Exploring a minibinder for the flagellar chaperone FliS

The target is the flagellar secretion chaperone FliS from Desulfobulbaceae.

Target sequence: MNGYTNNYLANQVNTASPEQLMLMLYDGAVRFAALAIKAIEENDPEKRATYINKTYAILSEFSATLDYDQDAQLAENLDALYSYMQQQLMNASLKNDPEPVKEVKTMLSDLRQTWAQAIEQNKQEQQPVQEVNGTTRGKHEHHPLAVAM

Starting binder sequence: NDDEENAAENRRLVEQLVAAGDDPAAVVRALRATMEQAERRLGDPRLTPESREFIERTLRWSEIVLDDGDDPAFVPVMRFQAALLLQELIALNQ

Structure prediction before any mutation:
């Protein structure tokens, strides 16, 4: 009885994936950066602080989830990139200047695109290569997604 | 008993999330209710360290976006956060 109910319930929510959540969190960070830019341009310091802090918090969580054991050099490079973005957010707050936030927004958008491409490539490598003439890649030594997740 | 109460709450939360569709206010209510149940279950000794870490991380992500839940742009991420928490809560009752 409970086993049937739990399986049915699990199926109702089983479409969510951690990879898709990560991309949506990047989209959220880009949105928060855009709202911070708008708050600066509208001279709304309360909203400026709110949205700079939310963008900053997402970057802190991205740093905290880095897996140095997968690829220490990539993890170090990503951590440095996230730290640079956080420094720019603080500069924007101190100077009431939207330009450093625009730079962060662009960098987040570029990273999002990179991860989306990595997710798509990872799917292709995991699926049987039925319509490609006999060639499988067979190498998975460098999976940047595993570092960031 | 507690297992029956938690199973009934899991069913209620899944039904609430499905019924919310893409309505921002309803999705916010569903995510908040799911977060409350997940927080109550964090002390359960049956949680593996991996599942506890995942729940705690997902709760932190949810707190960041929840106050902006009236913005439709956050509806997809809030739905996925609730769904992932519910996957863990359902597994905990098995």
């Amino acid at each position: 009885m409970n086993g049937y109910t739990n399986n049915y319930l699990a199926n109702q929510v089983n479409t969510a994936s951690p990879e898709q959540l990560m991309l949506m969190l990047y989209d959220g960070a880009v949105r928060f950066a855009a709202l911070a830019i708008k708050a600066i341009e509208e001279n709304d310091p309360e909203k400026r602080a709110t949205y700079i802090n939310k963008t900053y918090a997402i970057l802190s969580e991205f740093s905290a989830t880095l897996d140095y054991d997968q690829d220490a050099q990539l993890a170090e490079n990503l951590d440095a990139l996230y730290s640079y973005m956080q420094q720019q957010l603080m500069n924007a707050s101190l100077k009431n200047d939207p330009e450093p936030v625009k730079e962060v927004k662009t960098m987040l958008s570029d990273l999002r695109q990179t991860w989306a491409q990595a997710i798509e490539q990872n799917k292709q490598e995991q699926q049987p290569v039925q319509e490609v003439n006999g060639t499988t890649r067979g190498k998975h030594e460098h999976h940047p997604l595993a570092v960031a997740m | 008993n507690d297992d029956e109460e938690n199973a009934a709450e899991n069913r209620r939360l899944v039904e609430q999330l499905v019924a919310a569709g893409d309505d921002p206010a309803a999705v916010v209510r569903a995510l908040r209710a799911t977060m409350e149940q997940a927080e109550r279950r964090l002390g359960d000794p049956r949680l593996t360290p991996e599942s506890r870490e995942f729940i705690e991380r997902t709760l932190r992500w949810s707190e960041i976006v929840l106050d902006d839940g009236d913005d439709p742009a956050f509806v997809p991420v809030m739905r996925f956060q609730a769904a992932l928490l519910l996957q863990e809560l359902i597994a905990l009752n098995q």

Every structure and outcome here is a computed prediction, and none comes from a laboratory measurement.

What happens when the starting binder takes F74Y and I90R together?

Result: The modelled interaction gets much weaker. In the starting design, F74 on the binder's fourth helix lies against target G28, R31 and F32, and I90, further along that helix, meets target N6 and L9. The variant cannot be placed on the target with confidence, so its contacts are unknown. Both edits bring polar groups to nonpolar contacts, and either could be responsible. The starting design remains the incumbent, the best so far.

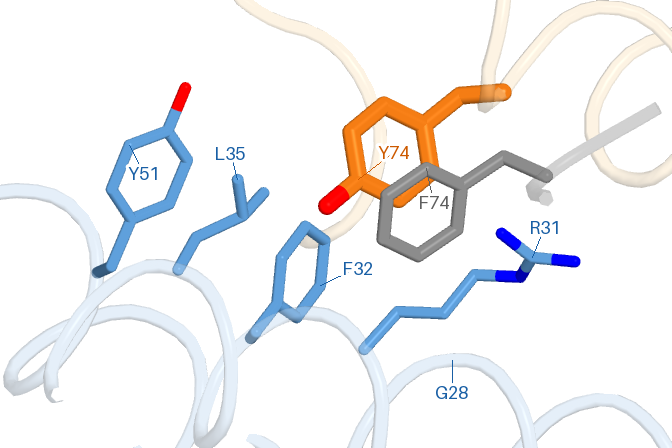
F74Y near target G28, R31, F32, L35 and Y51, with the old side chain in gray, the new one in orange and target residues in blue. Only one of the repeated predictions is pictured each time, with dashes for its possible hydrogen bonds; the text follows the consensus of the predictions, so the two can differ.

How does the binder fare with W61F and Q81M?

Result: The pair is predicted to be very helpful, and this variant becomes the incumbent. On the third helix, F61 keeps the tryptophan's contacts with target L25, E61 and F62 but gives up I58. On the fourth, Q81 only grazed target L21 and L25, whereas M81 settles against L21. A smaller ring may fit more easily, and methionine is a natural partner for leucine, but the gain cannot be assigned to either edit alone.

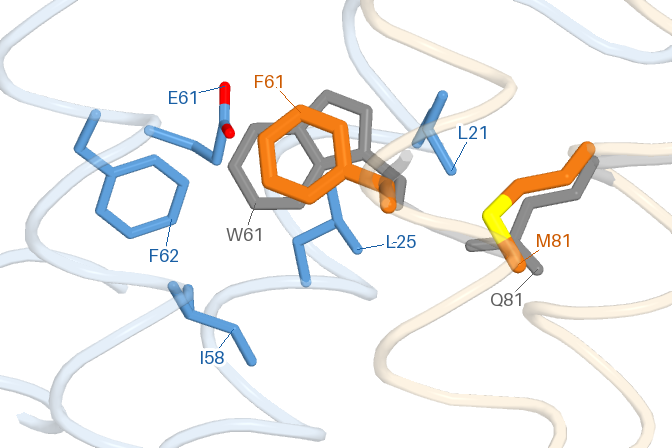
W61F and Q81M with target L21, L25, I58, E61 and F62.

What do R11E and F61H do?

Result: They are predicted to be very harmful, and both are dropped. On the first helix, position 11 reverses its charge and moves from target L9 to M1. H61 still meets target L25 and E61 but loses F62. The whole binder shifts, with its first helix reaching target T5 and Y8 while contacts with Q12, M24 and T65 are lost. Histidine may be too polar for this hydrophobic spot, though the charge reversal could also contribute.

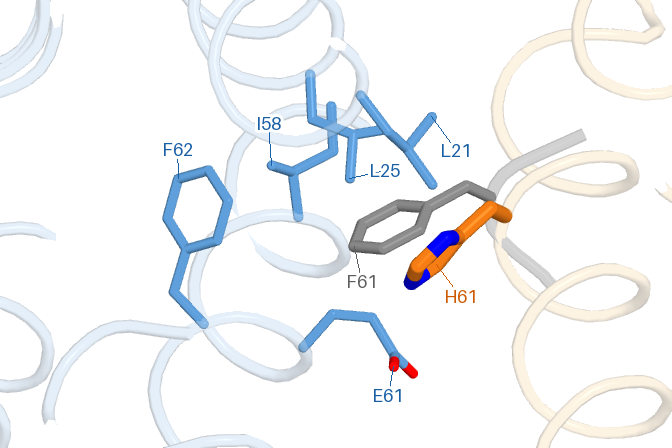
F61H with target L21, L25, I58, E61 and F62.

What is the effect of D67G, in the loop after the third helix?

Result: The modelled interaction weakens, so D67 stays. The aspartate forms a salt bridge with target K54, which glycine hardly reaches. Losing that charge pair is a likely cause, and glycine may also loosen the loop.

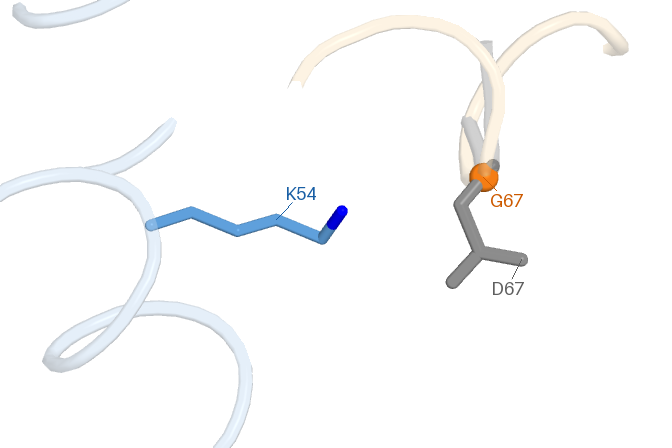
D67G beside target K54.

How does F74W compare with the incumbent?

Result: Predicted binding is far weaker, and F74 is kept. Tryptophan still rests on target G28 and F32 but no longer on R31. Nearby, binder P76 leaves target M24, and a new contact between binder I90 and target A10 does not make up for the losses. The space above G28 seems to suit a phenyl ring better than the bulkier indole.

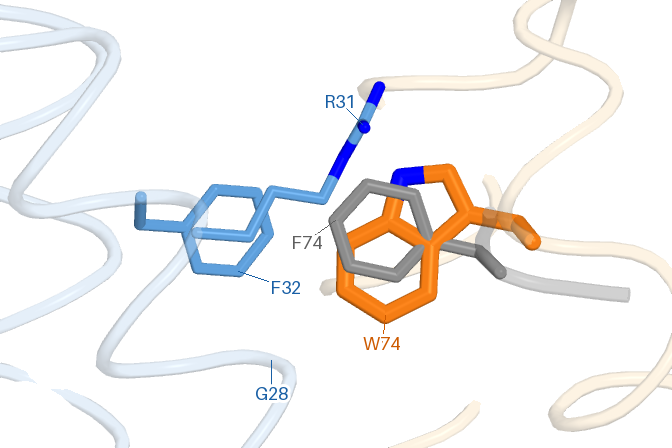
F74W with target G28, R31 and F32.

And M81L?

Result: This edit is predicted to be harmful and is not retained. Both side chains touch target L21, so the visible differences lie elsewhere. Binder I64 and V65 gain contact with target F32, while binder A83 and L84 lose target V13 and P18, respectively. Branched leucine may seat the fourth helix less comfortably than flexible methionine does.

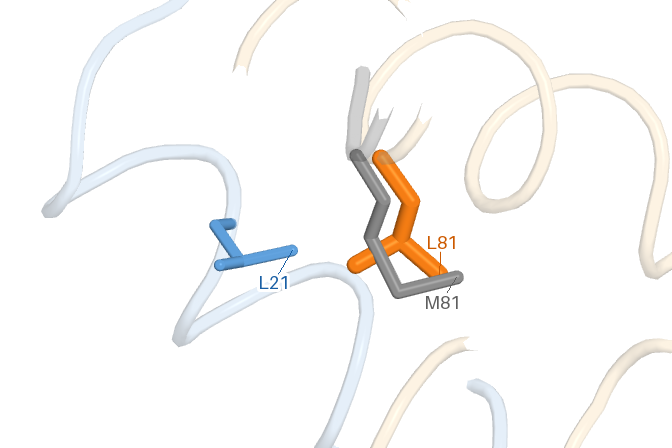
M81L beside target L21.

What comes of F80Y, also on the fourth helix?

Result: The modelled interaction gets stronger, giving a new incumbent. Tyrosine keeps the phenylalanine's contacts with target A16, Q20 and M24 and adds S17 and L21. The first helix also adjusts, with binder V18 replacing R11 against target L9, and contacts with target Q12 and V13 thin out. A hydroxyl may suit this partly polar edge of the site, although no hydrogen bond from it is evident.

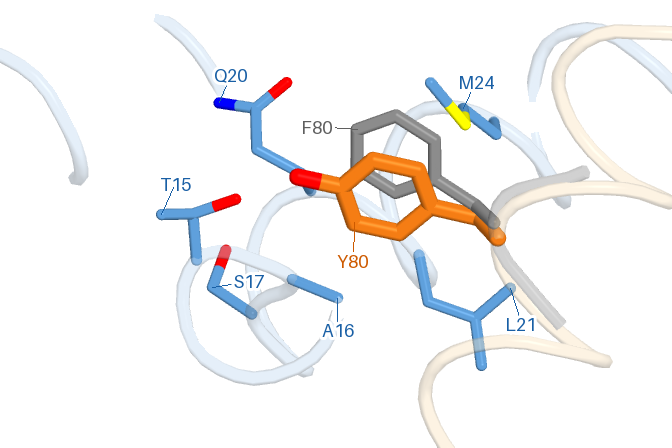
F80Y with target T15, A16, S17, Q20, L21 and M24.

What does I64V do on the third helix?

Result: It is predicted to be very harmful, and the incumbent stands. I64 nestles among target F32, K54, A57 and I58, with a backbone hydrogen bond to K54. Valine keeps that bond and still touches K54 and I58, but loses F32 and A57. Although only one carbon smaller, it apparently leaves this patch underfilled.

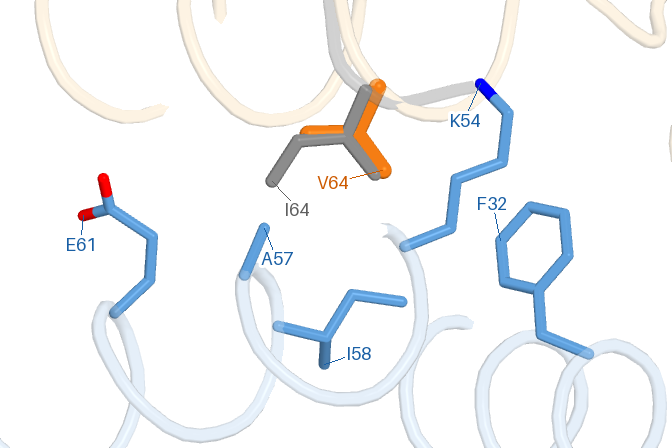
I64V with target F32, K54, A57, I58 and E61.

How does the interface respond to Q87L, late in the fourth helix?

Result: The modelled interaction becomes much weaker, so Q87 remains. Glutamine lies against target V13 and hydrogen-bonds to the backbone of V13 and A16. Leucine touches target L9 and V13, but its side chain cannot make those bonds. The binder shifts, and its M81 comes away from target L21. The amide probably holds this helix in register in a way that hydrophobic contact cannot.

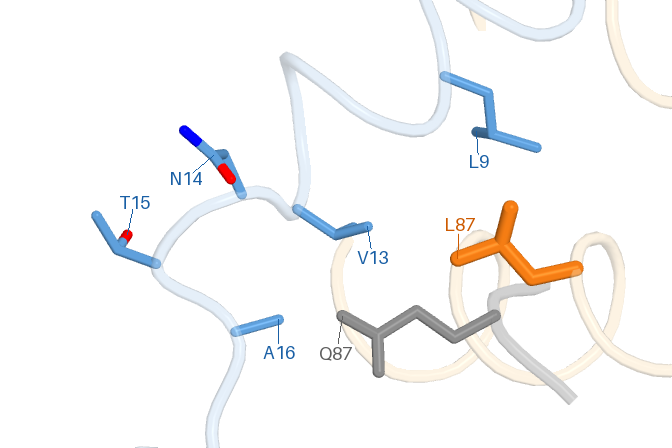
Q87L with target L9, V13, N14, T15 and A16.

What if I64V is combined with Q87M?

Result: Together they are predicted to be very harmful, and neither is carried forward. V64 reaches target F32 this time but again misses A57. M87 stays against target V13 without glutamine's hydrogen bonds, and binder Y80 and M81 lose target S17 and L21, respectively. Since I64V is already very costly alone, this variant cannot show how much Q87M matters.

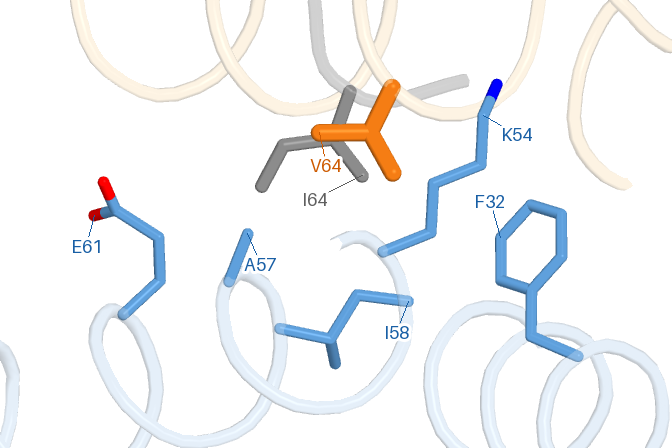
I64V, from the variant that also carries Q87M, with target F32, K54, A57, I58 and E61.

Where do R57M and I64F lead?

Result: Predicted binding falls sharply, leaving the incumbent in place. On the third helix, M57 touches target T65 just as the arginine did. F64 retains only target A57, losing F32, I58 and K54, including the backbone hydrogen bond. This suggests the ring is too bulky for the space isoleucine fills, though removing the charge at binder position 57 may play a part.

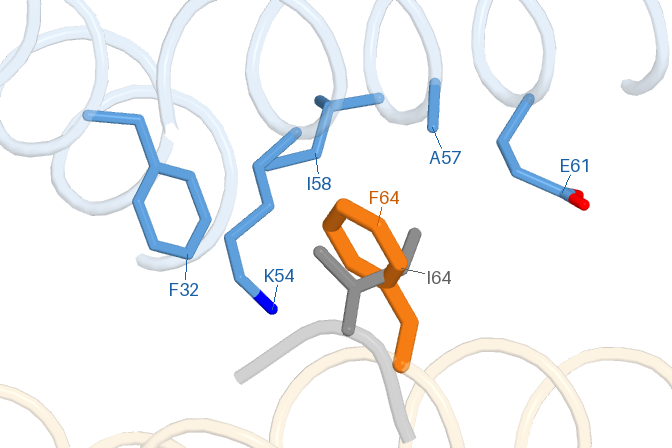
I64F with target F32, K54, A57, I58 and E61.

What about L86I, on the fourth helix?

Result: The edit is predicted to be harmless but brings no clear gain, so L86 stays. Both isomers lie against target V13, a contact that seems indifferent to where the side chain branches.

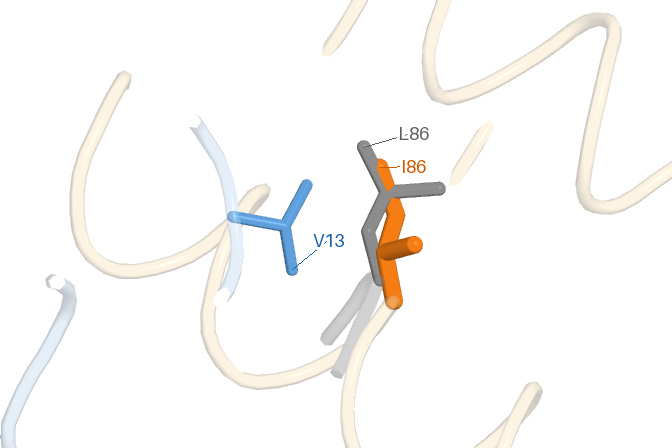
L86I beside target V13.

What follows from R41Q and Y80T?

Result: The modelled interaction strengthens, and the incumbent now carries both edits. Position 41, on the second helix, has no lasting contact with the target before or after. T80 keeps target L21 and M24 but gives up A16, S17 and Q20, and binder L86 leaves target V13. These losses do not explain the improvement. Threonine shares a hydroxyl with tyrosine, which might matter, but R41Q could also act indirectly. A ring at position 80 is evidently not required.

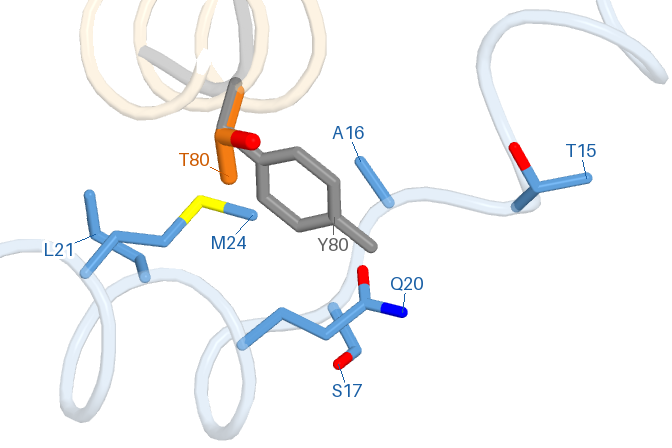
Y80T with target T15, A16, S17, Q20, L21 and M24.

How does D68M play out in the loop?

Result: The modelled interaction is essentially unchanged, and D68 is retained. Methionine covers the same target residues, F32, Y51 and K54, but lacks the aspartate's hydrogen bond to Y51 and salt bridge with K54. Neighboring binder D67 now pairs with K54, which may compensate, as may methionine's nonpolar surface against the aromatic rings.

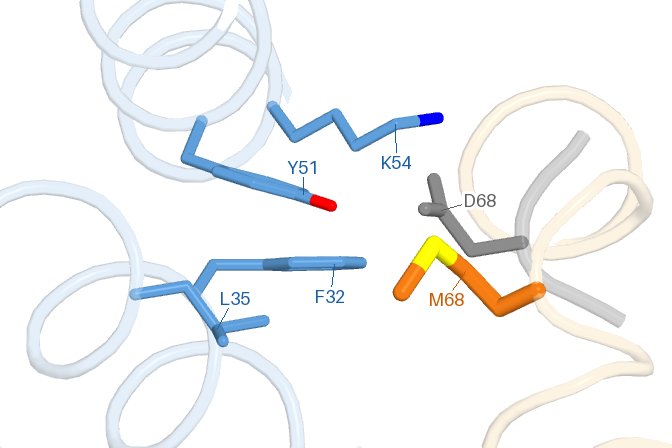
D68M with target F32, L35, Y51 and K54.

What does R11K change on the first helix?

Result: It is predicted to make little difference, and the incumbent keeps R11. Arginine touches and hydrogen-bonds to target N6, while lysine finds no stable partner. That peripheral contact therefore appears to contribute little.

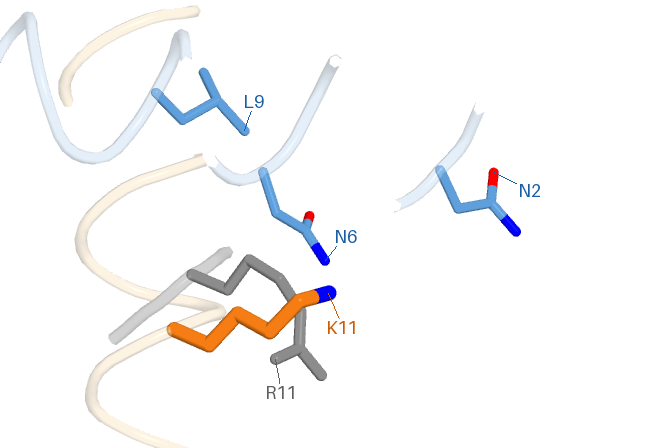
R11K near target N2, N6 and L9.

The best design overall carries R41Q, W61F, F80T (by way of tyrosine) and Q81M. Its interface is modelled with confidence, and its predicted binding is much stronger than that of the starting design.

Final binder sequence: NDDEENAAENRRLVEQLVAAGDDPAAVVRALRATMEQAERQLGDPRLTPESREFIERTLRFSEIVLDDGDDPAFVPVMRTMAALLLQELIALNQ

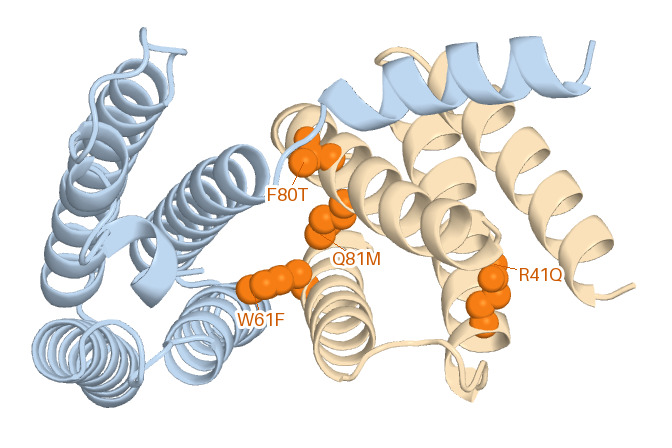
The whole final complex, with the target in pale blue, the binder in pale orange and side chains that differ from the start as orange spheres.

On this target, the predictions favor a closely fitted hydrophobic center on the binder's third and fourth helices. They prefer phenylalanine at 74 over target G28, R31 and F32, isoleucine at 64 against target K54, A57 and I58, and methionine at 81 on target L21. Phenylalanine at 61, facing target L25 and F62, also belongs to the best design, although it was never tested alone.

Around that center, the predictions favor glutamine at 87 to bond with the backbone of target V13 and A16, and an acidic loop residue within reach of target K54. Position 80, beside target L21 and M24, accepts tyrosine or threonine, and positions 11, 68 and 86 tolerate some substitution.

The single edits predicted to be worth avoiding are tryptophan at 74, valine at 64, leucine at 81 or 87, and glycine at 67. Histidine at 61, tyrosine at 74 and phenylalanine at 64 are also suspect, but each appeared only alongside another edit.